# An antibody Fv against the flagellar secretion chaperone FliS

The surface this antibody covers is a helical stretch of FliS, a bacterial flagellar secretion chaperone, where charged side chains mix with small hydrophobic patches. All structures and binding effects here are model predictions, not experimental findings.

FliS sequence: MAYSNALSAYRETRIRTASQGQLVVMLYDEAVKQLDSALESLARTERDSRDPRFIEKINKSVVKAQEIVTELMASLDFDAGGEIASNLFSLYNWFNRELLQANIARDEKRIRAVRDQVDELRLAWHQAVAKTSAEASGKPSGGVNIAG

Starting antibody: VH: EVQLQESGPSLVKPSQTLSLTCSVTGDSSVAKRISWIRKFPGNKLEYMGYIILGGFIYYHPSLKSRISITRDTSKNQHYLQLSSVTTEDTATYYCANFYGTYWGEGTLVTVSA VL: DIVLTQSPATLSVTPGDSVSLSCRASQSVGSSLHWYQQKSHESPRLLIKYAYTLESGIPSRFSGSGSGTDFTLSINSVETEDFGMYFCQQRYSVPFTFGGGTKLEIK

Predicted starting complex, target first:
Amino acid sequence: MAYSNALSAYRETRIRTASQGQLVVMLYDEAVKQLDSALESLARTERDSRDPRFIEKINKSVVKAQEIVTELMASLDFDAGGEIASNLFSLYNWFNRELLQANIARDEKRIRAVRDQVDELRLAWHQAVAKTSAEASGKPSGGVNIAG
Amino acid sequence: EVQLQESGPSLVKPSQTLSLTCSVTGDSSVAKRISWIRKFPGNKLEYMGYIILGGFIYYHPSLKSRISITRDTSKNQHYLQLSSVTTEDTATYYCANFYGTYWGEGTLVTVSA
Amino acid sequence: DIVLTQSPATLSVTPGDSVSLSCRASQSVGSSLHWYQQKSHESPRLLIKYAYTLESGIPSRFSGSGSGTDFTLSINSVETEDFGMYFCQQRYSVPFTFGGGTKLEIK
């Protein structure tokens, strides 16, 4: 509840003061942060398998990451993006399914594989937004251009 | 077994273009995500750029006006071009997969008149 | 740019000693800090990824710790094949950067 309220409020503030691309970048940054938190808690669970607090932290962090991926998926522009938007939709869907299964199994390798791919997208979006900001000193660019 | 190998000239004159090829064998998925790194005399490492998921390309800002990273996925080859070289570009050049688990042997390129 | 400062620059030890190498980041890199070994005339070899995860095939005497800005590579009971250069690398934000290295040498 509190996390969901905080995310919504943060998103509303950024929409009013930042470009749409900056919102996407912030979502990716947070998704990677949540997956890293889950992976760190998994490592601590291996040291103390009787501490249920780390299990709960893992679950909360993975669910938060899934909520962010769902938001990214819901924001796709299929009219402007065509095949690229369809490929991203499939990839985001896979991320959420993989995270669900990997979290149930407490499978560090599978969670890390998703984390790494989300991070590659995060790097790509940071670069795209930086390029758009430099070009938008005169002409803003719309949409996401990810070759794939 | 995954292998990366750099090839190209070992000597380049100032103002010319340095051109290197990275050939990848053993795993075509590794060949899709390649980075270029160079090591200067004195053991300083510089990350020059990469190609990653979806074909996104990154160039180090200090090189952006002079660098080109391209690939030919049918040959599992990647190409580095660095134009307008100076003696400051003398270094050992490596290709590596993006995650750093596999590195080429490296090739020393000397820029000298 | 995120600057990584490694210390000490040189560490002289006898085989069998246990050592720690430091890497400090000028700003937080989370857990996106990686350690490489480079021996003379060889390419870099990944040892530790994401601050603490041992790469496949790396001996268990190597371990990593830290998060944020302060990171440590530890070698428990140094062996003769461990001498060489050690670099840290951050992959949190571009440009990705390396530390200046620590030379581990025989005393």

Numbering runs sequentially along each chain rather than by an antibody convention. Antibody residues are marked VH or VL, and the rest belong to FliS. Initially, VL lies against FliS R112, R115, D116, R122 and L123, while VH covers D116, E120, L121, A124 and Q127. Each variant is compared with the parent sequence, the best design so far.

## Contacts along the FliS helix

VL S32D is predicted to come out far behind the parent sequence. The serine in CDR-L1 hydrogen-bonds to FliS R115, and aspartate could in principle pair with that arginine. The variant has no reliable binding orientation, however, so contacts cannot explain the drop.

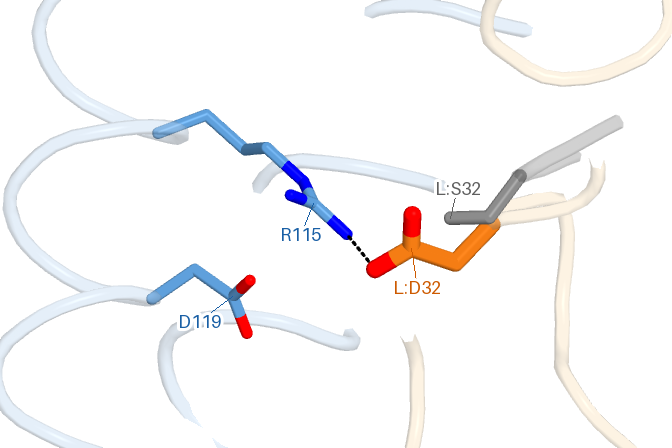
VL S32D beside FliS R115 and D119, with the old side chain gray, the new one orange and target residues blue. Each close-up shows one of several predicted models, with close polar atoms joined by dashes; the description keeps to bonds found in a majority of the models.

VH Y50P together with VL F96W is expected to bind much more loosely. VH Y50 only grazes FliS L123, while VL F96 rests against it, and the variant cannot be placed with confidence. Proline may distort the backbone, or tryptophan may crowd the leucine, but neither is tested alone.

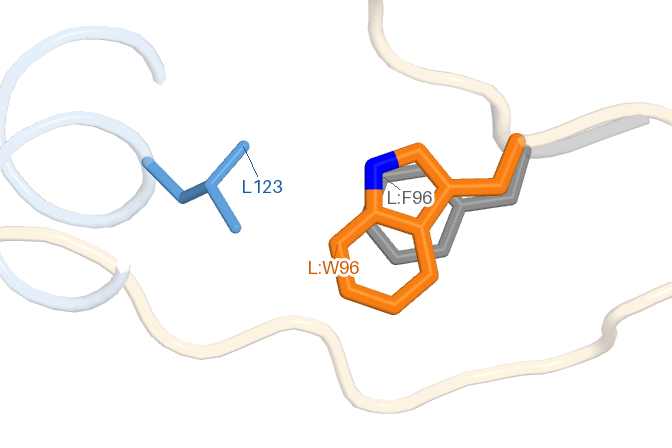
VL F96W near FliS L123, with the variant superimposed on the earlier pose.

Modelling places VH Y99R far below the parent sequence. This CDR-H3 tyrosine lies against FliS D116 and hydrogen-bonds to E120. Arginine looks complementary to both acids, yet no convincing complex forms, suggesting that the ring's shape matters more than an opposite charge.

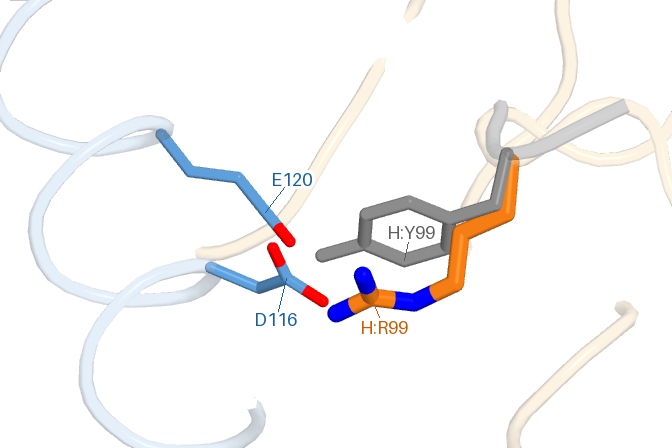
VH Y99R near FliS D116 and E120, overlaid on the earlier pose.

## The tip of CDR-H2

VH G54L should come out ahead in predicted binding, and it becomes the parent sequence. Glycine makes no steady contact, whereas leucine reaches FliS N87, L88, L91 and L121. Alongside it, VH L53 gains L91 and Q117, and VH F56 gains L121. The likely benefit is burial of a largely hydrophobic patch.

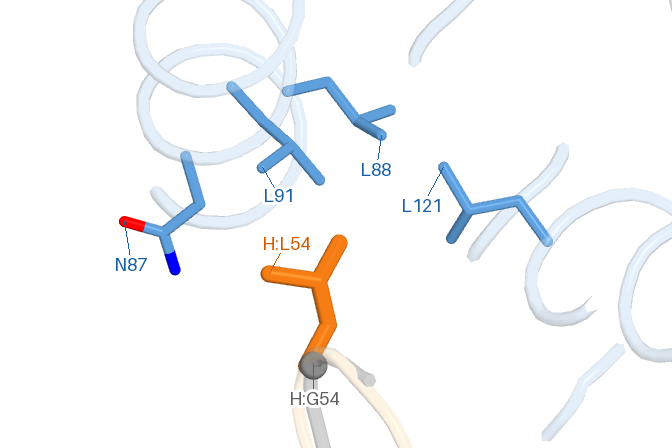
VH G54L with FliS N87, L88, L91 and L121, the old binder overlaid on the new pose.

With VH L53E, predicted binding is far weaker, and no dependable pose emerges. The leucine nestles against FliS L91, Q117, E120 and L121, with its backbone hydrogen-bonded to E120. Glutamate would put a negative charge between leucines and beside another acid, which is presumably costly.

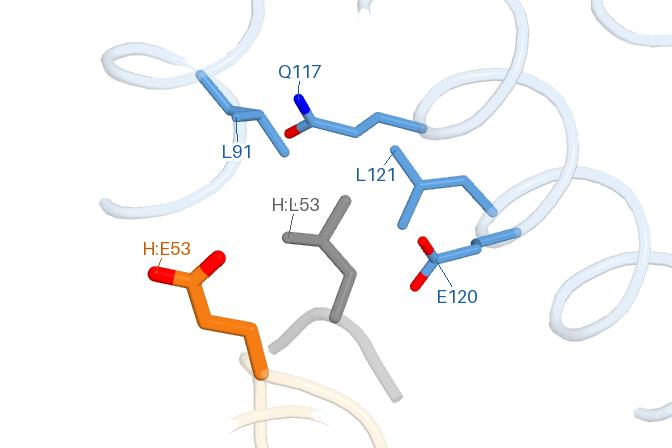
VH L53E among FliS L91, Q117, E120 and L121, overlaid on the earlier pose.

The prediction for VH L54V falls far below the parent sequence. Leucine touches FliS N87, L88, L91 and L121, but the valine variant finds no settled position. Valine is shorter and branches next to the backbone, so it may miss the patch or strain the loop.

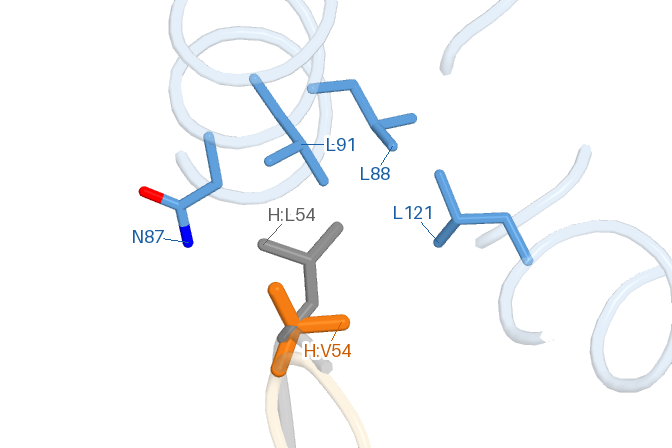
VH L54V beside FliS N87, L88, L91 and L121.

## CDR-H1 and the VL edge

VL S32D, now in the VH L54 background, is expected to finish level with the parent sequence and is not kept. Serine here only brushes FliS R115. Aspartate forms a salt bridge to it but also sits near the acidic D119, so attraction and repulsion may cancel. VH F56 also loses L121. The outcome evidently depends on background, though aspartate helps in neither.

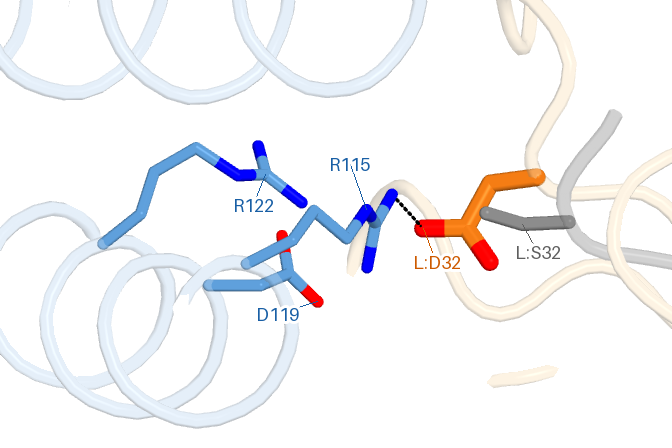
VL S32D with FliS R115, D119 and R122.

VH I34W is predicted to bind more tightly, and it is carried forward. Neither side chain at this CDR-H1 position touches FliS steadily, and the variant even loses the packing of VH F56 on FliS A6 and of VH Y99 on E120. The contacts do not explain the gain, which might come from packing within VH.

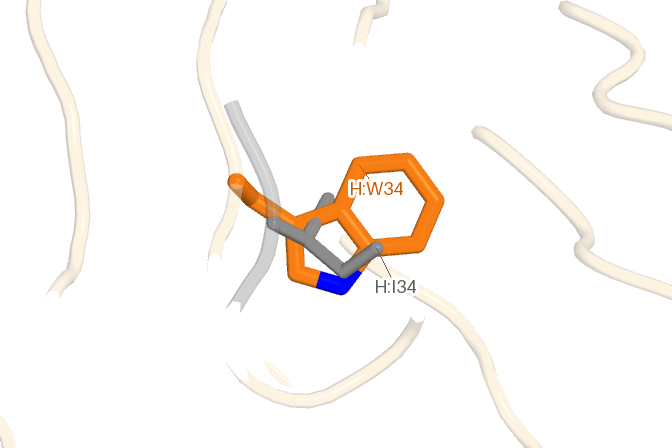
VH I34W, with no FliS residue close enough to be drawn.

Modelling puts VH R33Y far below the parent sequence. The arginine lies along FliS E120 and forms a salt bridge with it. Tyrosine cannot supply that charge, which plausibly explains why the variant has no credible docked position.

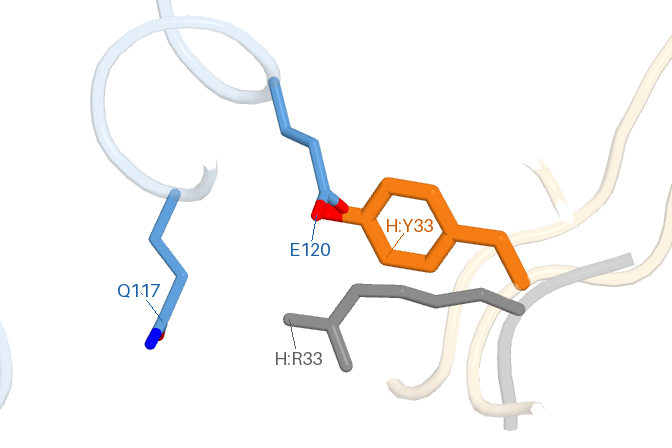
VH R33Y near FliS Q117 and E120, overlaid on the earlier pose.

VL Y52F should be about level in predicted binding, so the tyrosine stays. In CDR-L2 it skims FliS L39 and E40, while phenylalanine skims A43, so the hydroxyl seems to contribute little here. Contacts appear elsewhere, from VH I51 and G55 to FliS A147 and from VH L54 to N87, without a net benefit.

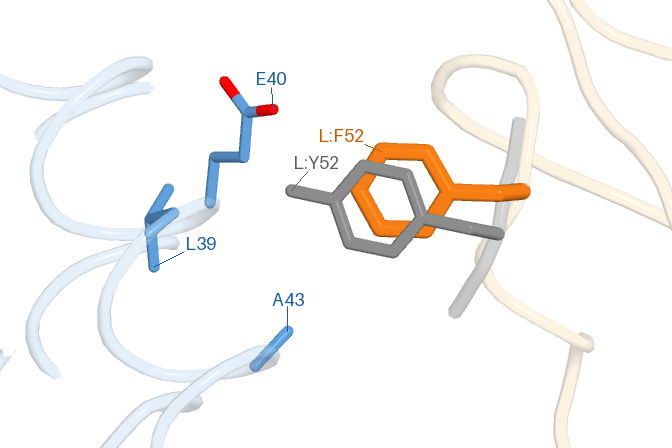
VL Y52F beside FliS L39, E40 and A43.

With VL S31L, computed binding is looser. Serine lightly touches FliS D36, whereas leucine presses against it, perhaps shielding the carboxylate from water without offering a hydrogen bond. New contacts from VH G55, F56 and I57 to A147, V144 and N145 in the FliS tail do not compensate.

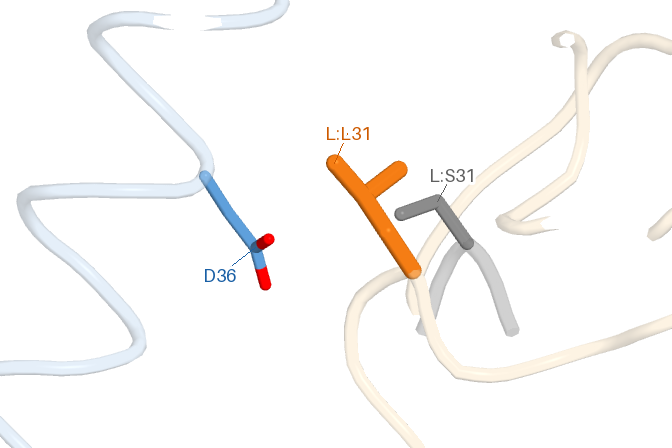
VL S31L beside FliS D36.

## CDR-H2 and the neighboring VL loops

VH L54V, this time alongside VH W34, is again modelled far below the parent sequence. Leucine now contacts FliS L88 and L91, and valine once more leaves the complex poorly defined. The repetition suggests that hydrophobicity alone is insufficient and that length or branching matters.

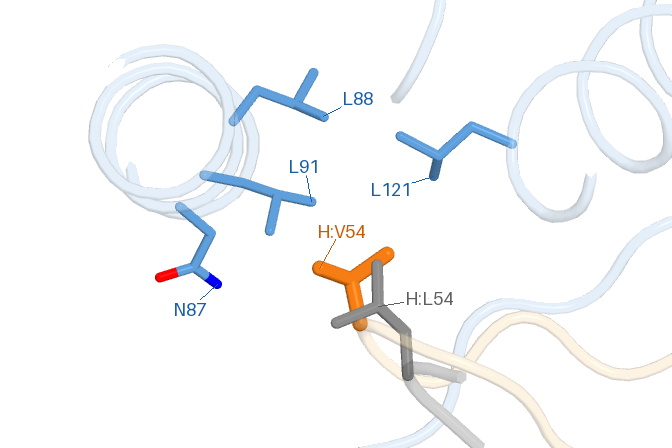
VH L54V with FliS N87, L88, L91 and L121.

VH L53M together with VL Y92W is predicted to come out ahead, and both enter the parent sequence. Methionine keeps the leucine's contacts with FliS L91, Q117, E120 and L121. In CDR-L3, tryptophan retains the tyrosine's packing and backbone hydrogen bond to R122, and extends to D29, V32 and K33. Hydrogen bonds also form from VL S31 to D36, VL S32 to R115, and VL Y52 to the E40 backbone. This variant alone cannot divide the credit between the substitutions.

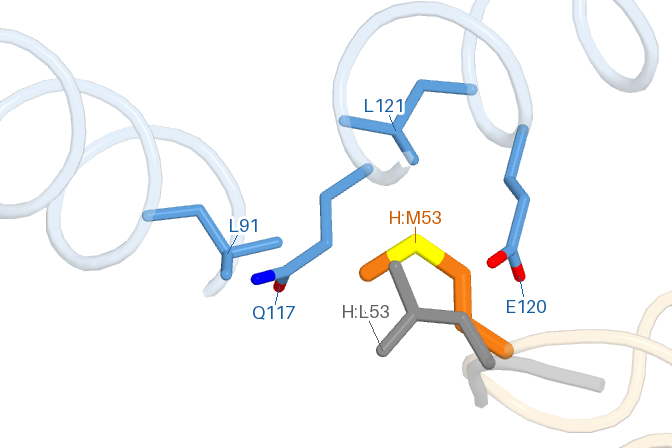
VH L53M among FliS L91, Q117, E120 and L121.

VH G55S combined with VL W92E is expected to bind far more weakly, with no trustworthy pose. VH G55 makes a backbone hydrogen bond with FliS A147, which serine might disturb. Glutamate gives up the broad ring covering D29, V32, K33 and R122, and brings a like charge toward D29. Either could be responsible.

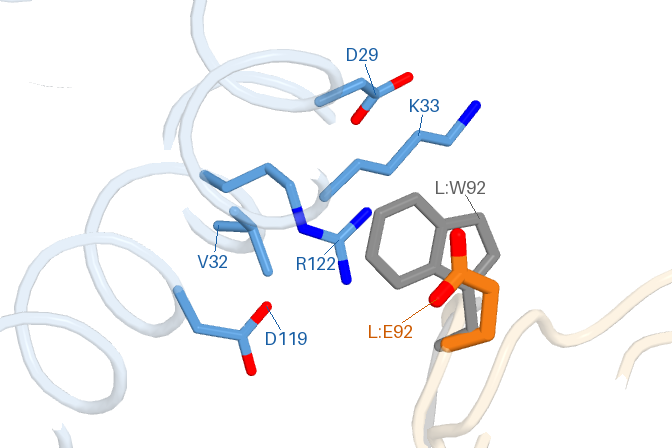
VL W92E near FliS D29, V32, K33, D119 and R122, overlaid on the earlier pose.

Modelling places VL W92Y below the parent sequence. Tyrosine holds on to FliS R122 but loses D29, V32 and K33, and the hydrogen bond from VL S31 to D36 disappears. Because VH M53 remains, this reversion isolates a contribution from tryptophan, most likely its wider surface bridging two FliS helices.

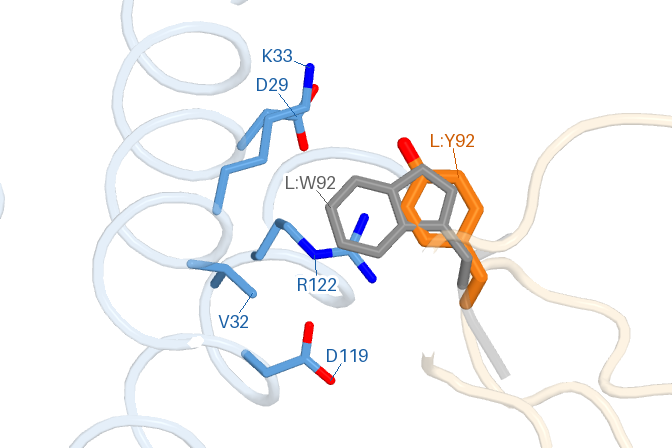
VL W92Y with FliS D29, V32, K33, D119 and R122.

VH I57W with VL S32W is expected to fall far behind, and the variant has no clear binding mode. VH I57 lies against FliS N145 and hydrogen-bonds through its backbone to both N145 and Y3, while VL S32 hydrogen-bonds to R115. Tryptophan may be too bulky at either site, but the effects cannot be separated.

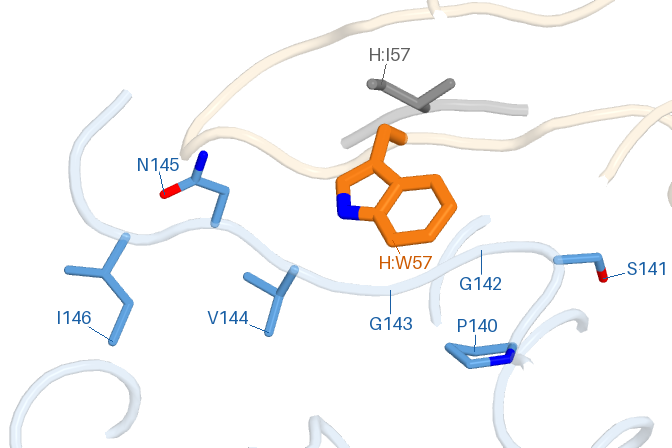
VH I57W beside FliS P140 through I146.

## The complete interface

The best design overall carries VH I34W, L53M and G54L with VL Y92W. Its predicted binding is far better than the starting antibody's, and its interface is modelled with confidence.

Final antibody: VH: EVQLQESGPSLVKPSQTLSLTCSVTGDSSVAKRWSWIRKFPGNKLEYMGYIIMLGFIYYHPSLKSRISITRDTSKNQHYLQLSSVTTEDTATYYCANFYGTYWGEGTLVTVSA VL: DIVLTQSPATLSVTPGDSVSLSCRASQSVGSSLHWYQQKSHESPRLLIKYAYTLESGIPSRFSGSGSGTDFTLSINSVETEDFGMYFCQQRWSVPFTFGGGTKLEIK

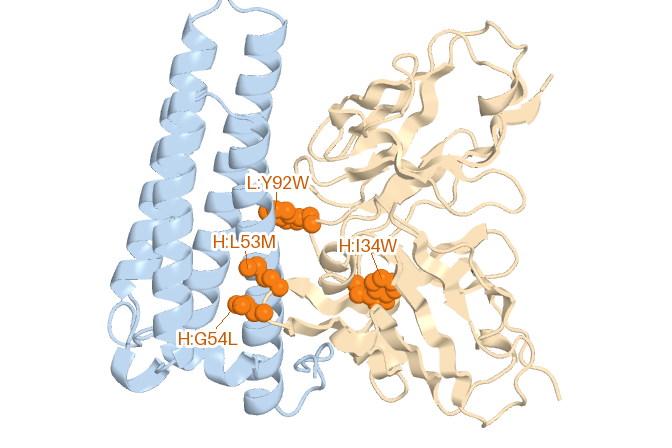
The final complex, with FliS pale blue, the antibody pale orange and side chains that differ from the start as orange spheres.

For FliS, the predictions favor polar anchors flanked by well-fitted hydrophobic residues. FliS E120 wants the positive charge of VH R33 and the hydrogen-bonding ring of VH Y99. The patch around L91 and L121 suits methionine or leucine at VH 53. Leucine is favored at VH 54, although it shows no steady contact in the final model, and tryptophan at VH 34 appears to help indirectly.

In VL, the predictions favor tryptophan at 92, spanning FliS D29, V32, K33 and R122, and small hydrogen-bonding side chains at 31 and 32, facing D36 and R115. VL Y50 and F96 cover R112, R115, D116 and L123, though neither is varied alone.

The models argue against glutamate at VH 53, valine at VH 54, tyrosine at VH 33, arginine at VH 99 and leucine at VL 31. Adding a charge merely because its opposite lies nearby, as at VL 32, brings no predicted gain on this closely mixed surface.